# Side-chain changes in a minibinder against a NUDIX protein

The target was a MutT/NUDIX family protein from Planococcaceae.

Target sequence: MEMSNWKGAAGVCINEKNEVLLVLQGVPGEEKKWTVPAGGIEGAETVEQCCTREFFEETGLSVRVIEKLSTRAGEYEDSKVSFEVVYFKVEVTGGEIVLHREDEWIADVAWKPIAEIRELEMTYPDDAELIESLAVQ

Starting binder sequence: MSAREEAIERLAYEAEKWERIIRELEERARNGSGFRPTSDDSSGDPPPLPRYFILLLRKWVEKILKKIAELAQ

Backbone model:
Amino acid sequence: MEMSNWKGAAGVCINEKNEVLLVLQGVPGEEKKWTVPAGGIEGAETVEQCCTREFFEETGLSVRVIEKLSTRAGEYEDSKVSFEVVYFKVEVTGGEIVLHREDEWIADVAWKPIAEIRELEMTYPDDAELIESLAVQ
Amino acid sequence: MSAREEAIERLAYEAEKWERIIRELEERARNGSGFRPTSDDSSGDPPPLPRYFILLLRKWVEKILKKIAELAQ
Repeated sequence: MEMSNWKGAAGVCINEKNEVLLVLQGVPGEEKKWTVPAGGIEGAETVEQCCTREFFEETGLSVRVIEKLSTRAGEYEDSKVSFEVVYFKVEVTGGEIVLHREDEWIADVAWKPIAEIRELEMTYPDDAELIESLAVQ
Repeated sequence: MSAREEAIERLAYEAEKWERIIRELEERARNGSGFRPTSDDSSGDPPPLPRYFILLLRKWVEKILKKIAELAQ
């Protein structure tokens, strides 16, 4: 039987004030939570290109990939599906934060202090530990 | 069948497949069953990922549906 495979990328962007760029997002009509900008590969792009494209689409900021941080992955064997999201450290190269009001998925885009990250309702709470590891002390 | 109609059919097939997978994953997420992390930084008792993956997958399917609508105009 054939496995369905899904692959995407996420970008972790931390500024000089130790703030991480997050998006408040969720399915339209449902509770929204803070999420690292992320999305699935489209077409023939590399995983790095996916990361920068999704980051721009969701936040308005242009970024470049600095390094790979980790991979979040898993399988649902009964459903024949696997997932992989590659996390990258990214840095801003241009643009401005843009909140598209017509987008019912994203309600906010904001720099959030890493010191307060554990208090945020995050879509994937374990991202807080990764983000804290990247803070400049 | 035109190239545009073939592209629409392929995208529609993909959307239907992934929508069915999403429904199955949502049911398992409510029950907490069937998921097995395989990330290269996992250790011991890895955290559950189903809600995160379901969100990203639903967003991705929404892009497919919008593409179909654009091609159909």

All structures were modelled, and each verdict on whether binding rose, fell or held steady came from computation rather than measurement.

## 1. Candidate K63E

K63E was predicted to be harmless. Lys63, in the binder's second helix, had formed salt bridges with the target's Glu42, Glu54 and Glu57, whereas glutamate put like charge beside them. The target's nearby Arg53 may have softened the reversal, or the bridges may have contributed little. The parent sequence was kept.

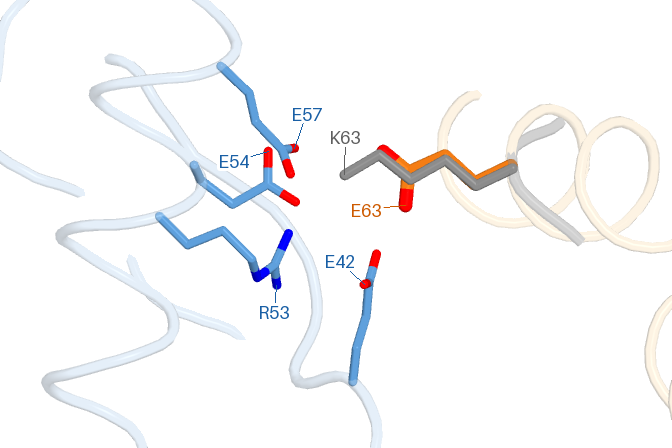
K63E near target Glu42, Arg53, Glu54 and Glu57, with the old side chain gray, the new one orange and target residues blue. Here and below, any dashes link polar atoms that lie close in one sampled model; the text counts only contacts that most of the models share.

## 2. Candidate L56H

L56H left the ranking about the same and was not adopted. Leu56, in the binder's second helix, had rested against the target's Trp6 and Ala38. Histidine kept only Trp6, while binder Phe53 gained contact with target Trp6 and Val81, possibly making up the difference.

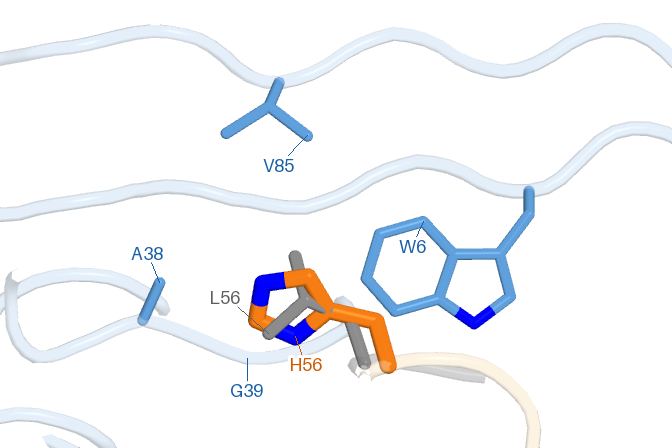
L56H beside target Trp6, Ala38 and Val85.

## 3. Candidate D41L

With D41L, the modelled interface improved. Asp41, in the binder's loop, gave up a salt bridge to the target's Arg72, which leucine only grazed. Binder Phe53 picked up target Trp6 and Val81, but it had also done so with L56H, so the contacts did not readily explain the gain. This candidate became the parent sequence.

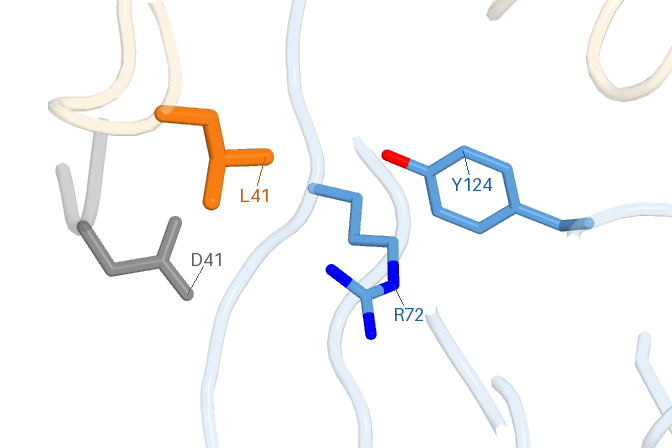
D41L near target Arg72 and Tyr124, with the old binder laid onto the new pose.

## 4. Candidate F35A, R36Q, L49I

Together, F35A, R36Q and L49I ranked level with the parent sequence, which was retained. In the binder's loop, Phe35 had covered the target's Gly74, Glu75, Tyr76 and Phe83, while Arg36 had been peripheral. Neither replacement held a lasting contact. In the binder's second helix, Ile49 kept target Tyr124 but lost Phe83. The large ring at position 35 appeared dispensable.

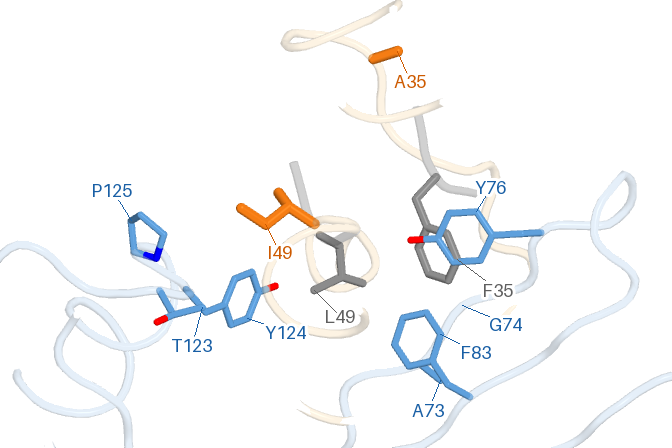
L49I and F35A with target Gly74, Tyr76, Phe83 and Tyr124.

## 5. Candidate R20Q, L25R, K59Q

The combination of R20Q, L25R and K59Q ranked far lower and was discarded. Binder Lys59, in the second helix, had made a salt bridge with target Glu58 and a hydrogen bond to the backbone of target Ala38. Glutamine lost both, though it still bonded to target Gln25.

In the binder's first helix, Gln20 lost only a glancing contact with target Ser79, and Arg25 kept target Tyr76 while adding Val81 and a hydrogen bond to Ser79. Losing the lysine's charge was a plausible cause, but so was placing a charge against nonpolar surface at position 25.

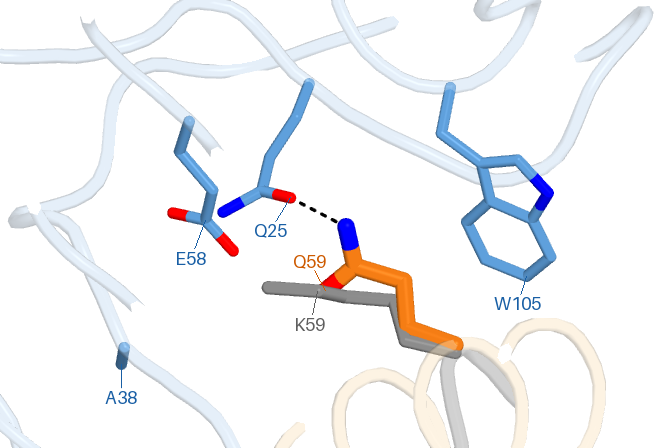
K59Q among target Gln25, Ala38, Glu58 and Trp105.

## 6. Candidate T38W, E62M, K63V

T38W, E62M and K63V made no appreciable difference to the ranking, and the parent sequence stood. Thr38 in the binder's loop had touched target Glu75, but tryptophan found no stable partner. In the binder's second helix, Met62 lay against target Trp105 as glutamate had, and Val63 traded the salt bridges for simple contact with target Glu42. Again, the charge of Lys63 seemed unnecessary.

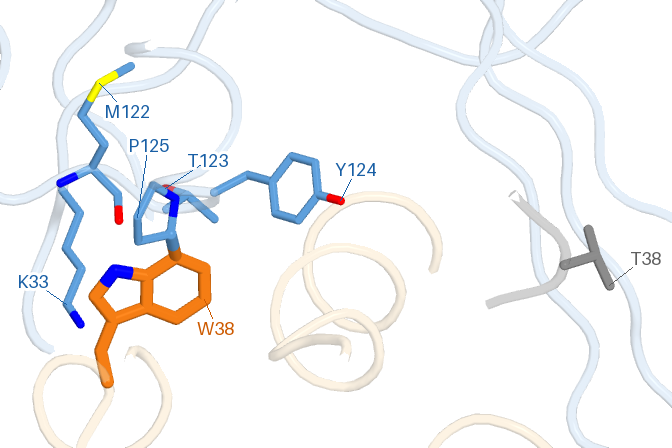
T38W with target Lys33, Thr123 and Tyr124, the old binder laid onto the new pose.

## 7. Candidate E24L

The change E24L was predicted to be harmless and was not taken forward. In the binder's first helix, a hydrogen bond from Glu24 to target Ser79 gave way to leucine packing against that serine. Binder Leu25 also reached target Ser79 and Val81. Polar and nonpolar contact seemed interchangeable at position 24.

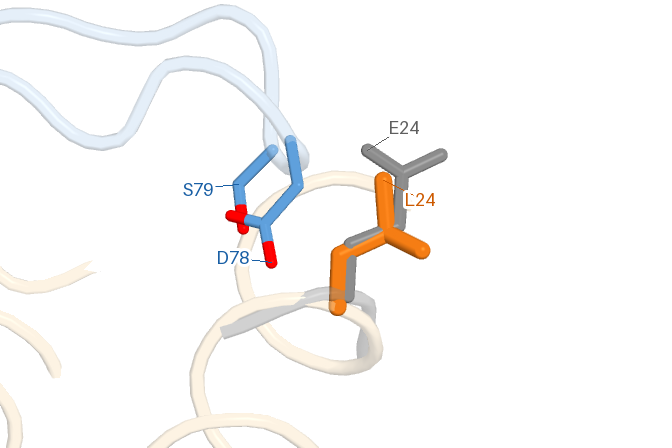
E24L beside target Asp78 and Ser79.

## 8. Candidate R28K, F53K, L55E

The modelled interface deteriorated sharply with R28K, F53K and L55E, so they were dropped. Phe53, in the binder's second helix, had nestled against the target's Trp6, Val81 and Phe83. Lysine kept only Phe83 and brought positive charge near target Arg72. Binder Glu55 lost the leucine's contacts with target Gly26 and Trp105 and approached the like-charged Glu30.

Lys28, in the binder's first helix, preserved the salt bridge to target Asp78 but left Tyr76. Replacing hydrophobic packing with repelling charges probably did the damage, although no change was isolated.

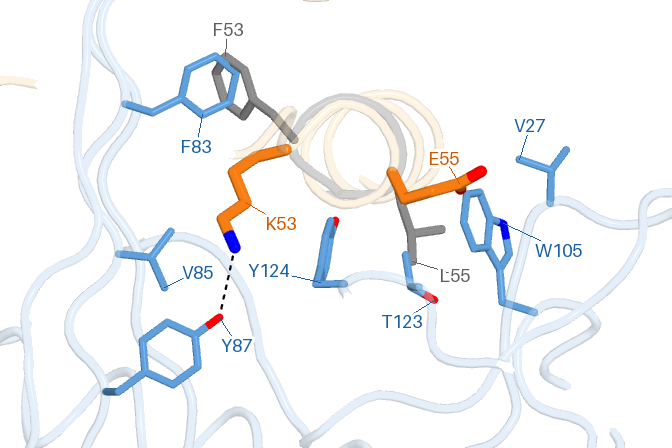
F53K and L55E with target Val27, Phe83, Trp105 and Thr123.

## 9. Candidate I21L, R28A, L57E

I21L, R28A and L57E ranked far worse and were rejected. In the parent sequence, Ile21 and Arg28 of the binder's first helix had engaged target Val81 and target Tyr76 and Asp78, respectively, while Leu57 of the second helix had leaned on target Trp6. The new complex could not be modelled reliably, so its contacts were unknown. A carboxylate against Trp6 and the missing Asp78 salt bridge were both possible causes.

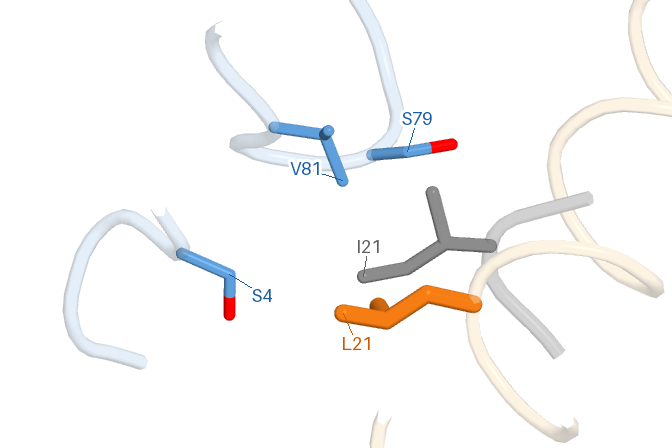
I21L near target Ser4, Ser79 and Val81.

## 10. Candidate F35P, P50A, W60F

F35P, P50A and W60F were jointly predicted to be helpful, and they entered the parent sequence. Pro35 in the binder's loop retained target Gly74, Tyr76 and Phe83, losing Glu75. In the binder's second helix, Ala50 only skimmed target Tyr76, as proline had, and Phe60 kept target Trp6 and Gly40 while releasing Ile41 and Glu42.

Binder Arg36 gained a salt bridge to target Glu75, and binder Thr38 a hydrogen bond to the backbone of target Gly74. Proline may have stiffened the loop along this strand, but the credit belonged to the set.

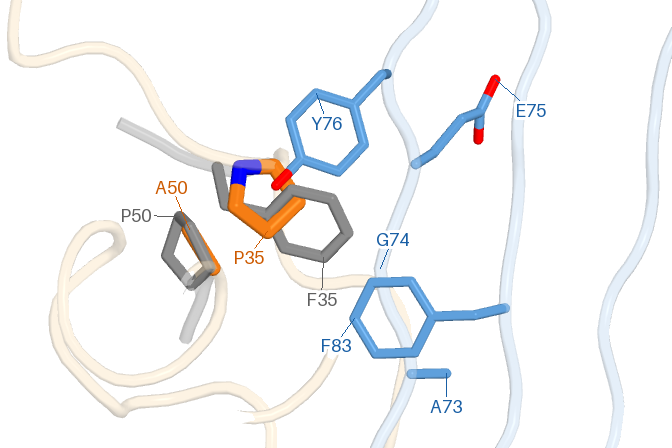
F35P and P50A beside target Gly74, Glu75, Tyr76 and Phe83.

## 11. Candidate L55W

L55W ranked neither higher nor lower, leaving the parent sequence unchanged. Tryptophan, in the binder's second helix, kept the leucine's contacts with target Gly26, Trp105 and Thr123 and added Gln25 and Thr35. Losses elsewhere, including the contact of binder Leu56 with target Ala38, may have offset the broader coverage.

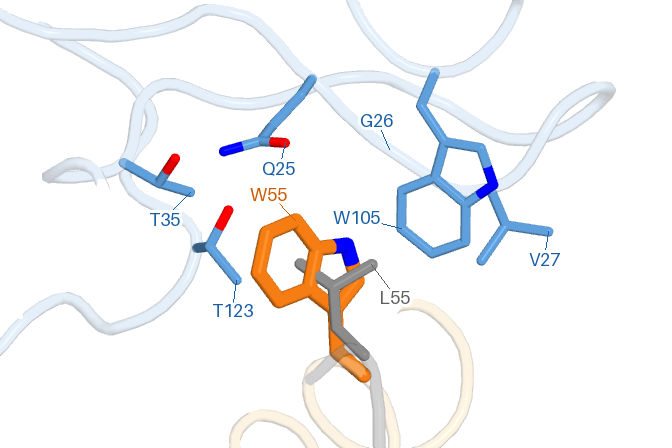
L55W among target Gln25, Gly26, Thr35, Trp105 and Thr123.

## 12. Candidate R28W, L41K, F53V

R28W, L41K and F53V ranked worse as a group and were set aside. Binder Trp28 lost the arginine's hold on target Tyr76, Asp78 and Ser79, and binder Lys41 lost the leucine's packing on target Ser70 and Arg72. Where binder Phe53 had spanned target Trp6, Tyr76, Val81 and Phe83, the smaller valine reached only Phe83. Any of these losses could have mattered, though the result again suggested a need for hydrophobic bulk at position 53.

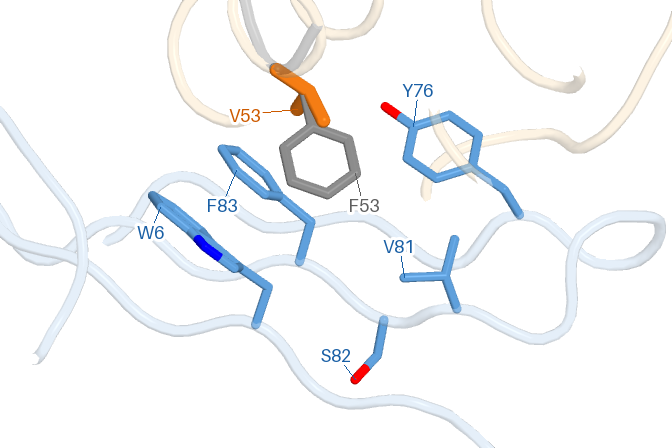
F53V with target Trp6, Tyr76, Val81 and Phe83.

## 13. Candidate L25E, G44K, P48W

Combining L25E, G44K and P48W was predicted to be harmful, and none was kept. Binder Glu25 still met target Tyr76 and added a hydrogen bond to Ser79. Lys44 in the binder's loop was, like glycine, only marginally involved, and binder Trp48 extended the proline's contact with target Tyr124 to Pro125. The contacts offered no clear explanation, though this was another decline involving a charge at position 25.

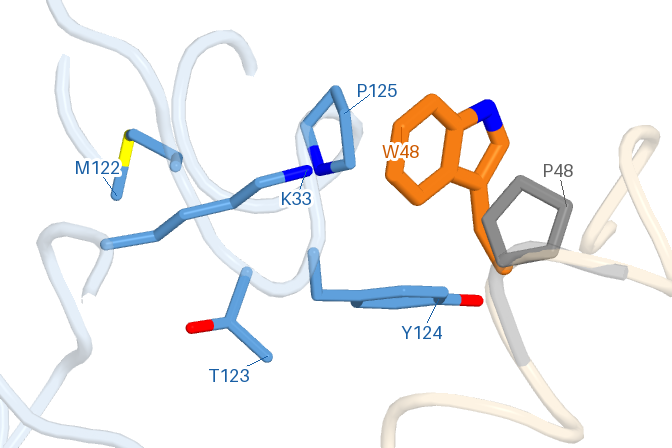
P48W beside target Thr123, Tyr124 and Pro125.

## 14. Candidate E24Y, L41M, Y52L

With E24Y, L41M and Y52L, the modelled interface held steady, and the parent sequence remained. Binder Tyr24 packed against target Ser79 and hydrogen-bonded to Asp78, where glutamate had hardly engaged. Binder Met41 kept target Ser70 but not Arg72. Leu52, in the binder's second helix, retained target Tyr124 without the tyrosine's hydrogen bond to Tyr87. That bond was apparently expendable, or compensated by the new contacts.

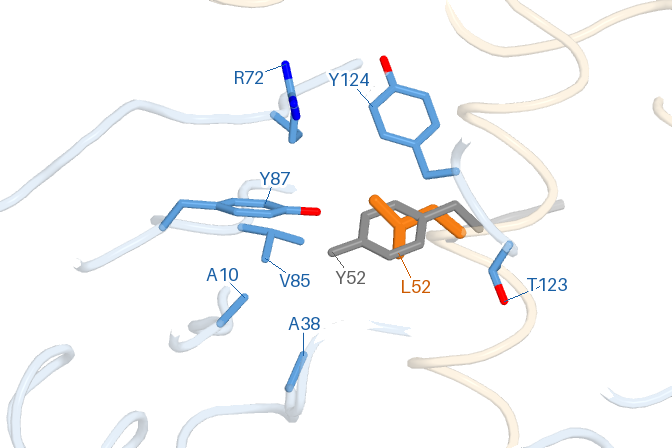
Y52L with target Val85, Tyr87 and Tyr124.

## 15. Candidate P37E

P37E ranked about the same and was not carried forward. Both proline and glutamate at this binder loop position merely brushed the target's Ala73 and Gly74, which probably explained the tolerance.

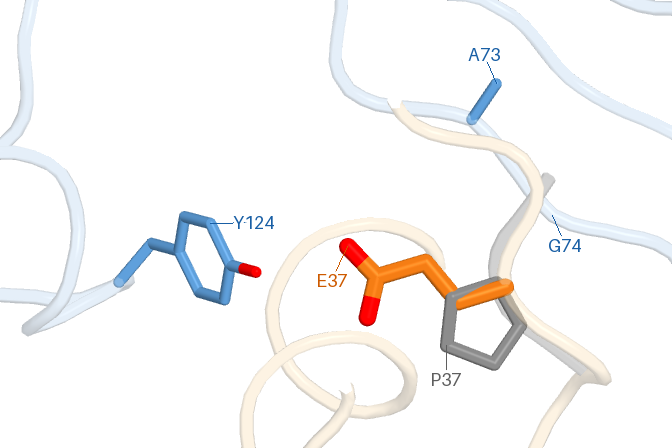
P37E near target Ala73 and Gly74.

## 16. Candidate R28K, S39G, L55W

R28K, S39G and L55W ranked higher, giving a new parent sequence. Binder Lys28 kept target Tyr76 and the Asp78 salt bridge but lost the hydrogen bond to Ser79. Binder Trp55 again added target Gln25 and Thr35. In the binder's loop, Gly39 gave up the serine's hydrogen bonds to the backbone of target Thr71 and Ala73, while neighbouring Asp40 gained target Ser70. Binder Leu25 also reached target Val81 and Phe83.

Since L55W alone had been neutral, the gain presumably required at least one other change. Glycine may have let the loop settle differently against the strand.

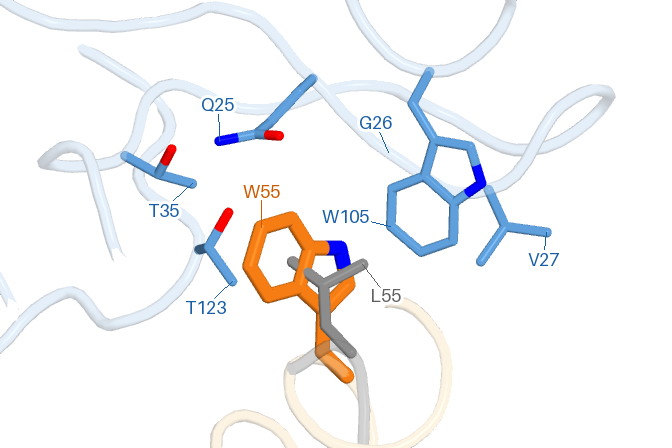
L55W against target Gln25, Gly26, Thr35, Trp105 and Thr123.

## What the predictions favored

Candidate 16 was the best overall and ranked far higher than the start. It carried R28K, F35P, S39G, D41L, P50A, L55W and W60F.

Final binder sequence: MSAREEAIERLAYEAEKWERIIRELEEKARNGSGPRPTGDLSSGDPPPLARYFIWLLRKFVEKILKKIAELAQ

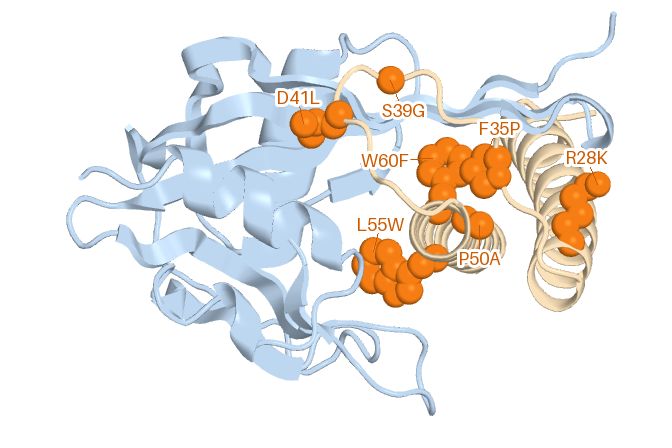
The whole final complex, with the target pale blue, the binder pale orange and side chains that differ from the start as orange spheres.

The predictions favored hydrophobic coverage of the target's Trp6, Tyr76, Val81 and Phe83, supplied by binder Trp18, Ile21, Leu25, Phe53, Leu56, Leu57 and Phe60. Leucine or tryptophan at binder position 55 suited the surface around target Trp105, and binder Pro48, Leu49 and Tyr52 covered target Tyr124.

They also favored a binder loop that paired its backbone with the target strand from Thr71 to Glu75, with leucine or methionine at position 41. Among charged contacts, the best designs kept binder Lys59 against target Glu58, and arginine or lysine at binder position 28 against target Asp78. Binder positions 24, 37 and 63 were permissive.

The predictions argued against charges at binder positions 25, 53, 55 and 57, a small side chain at 53, and removal of the positive charge at 28 or 59. These warnings remained inferences, because each came from candidates carrying several changes at once.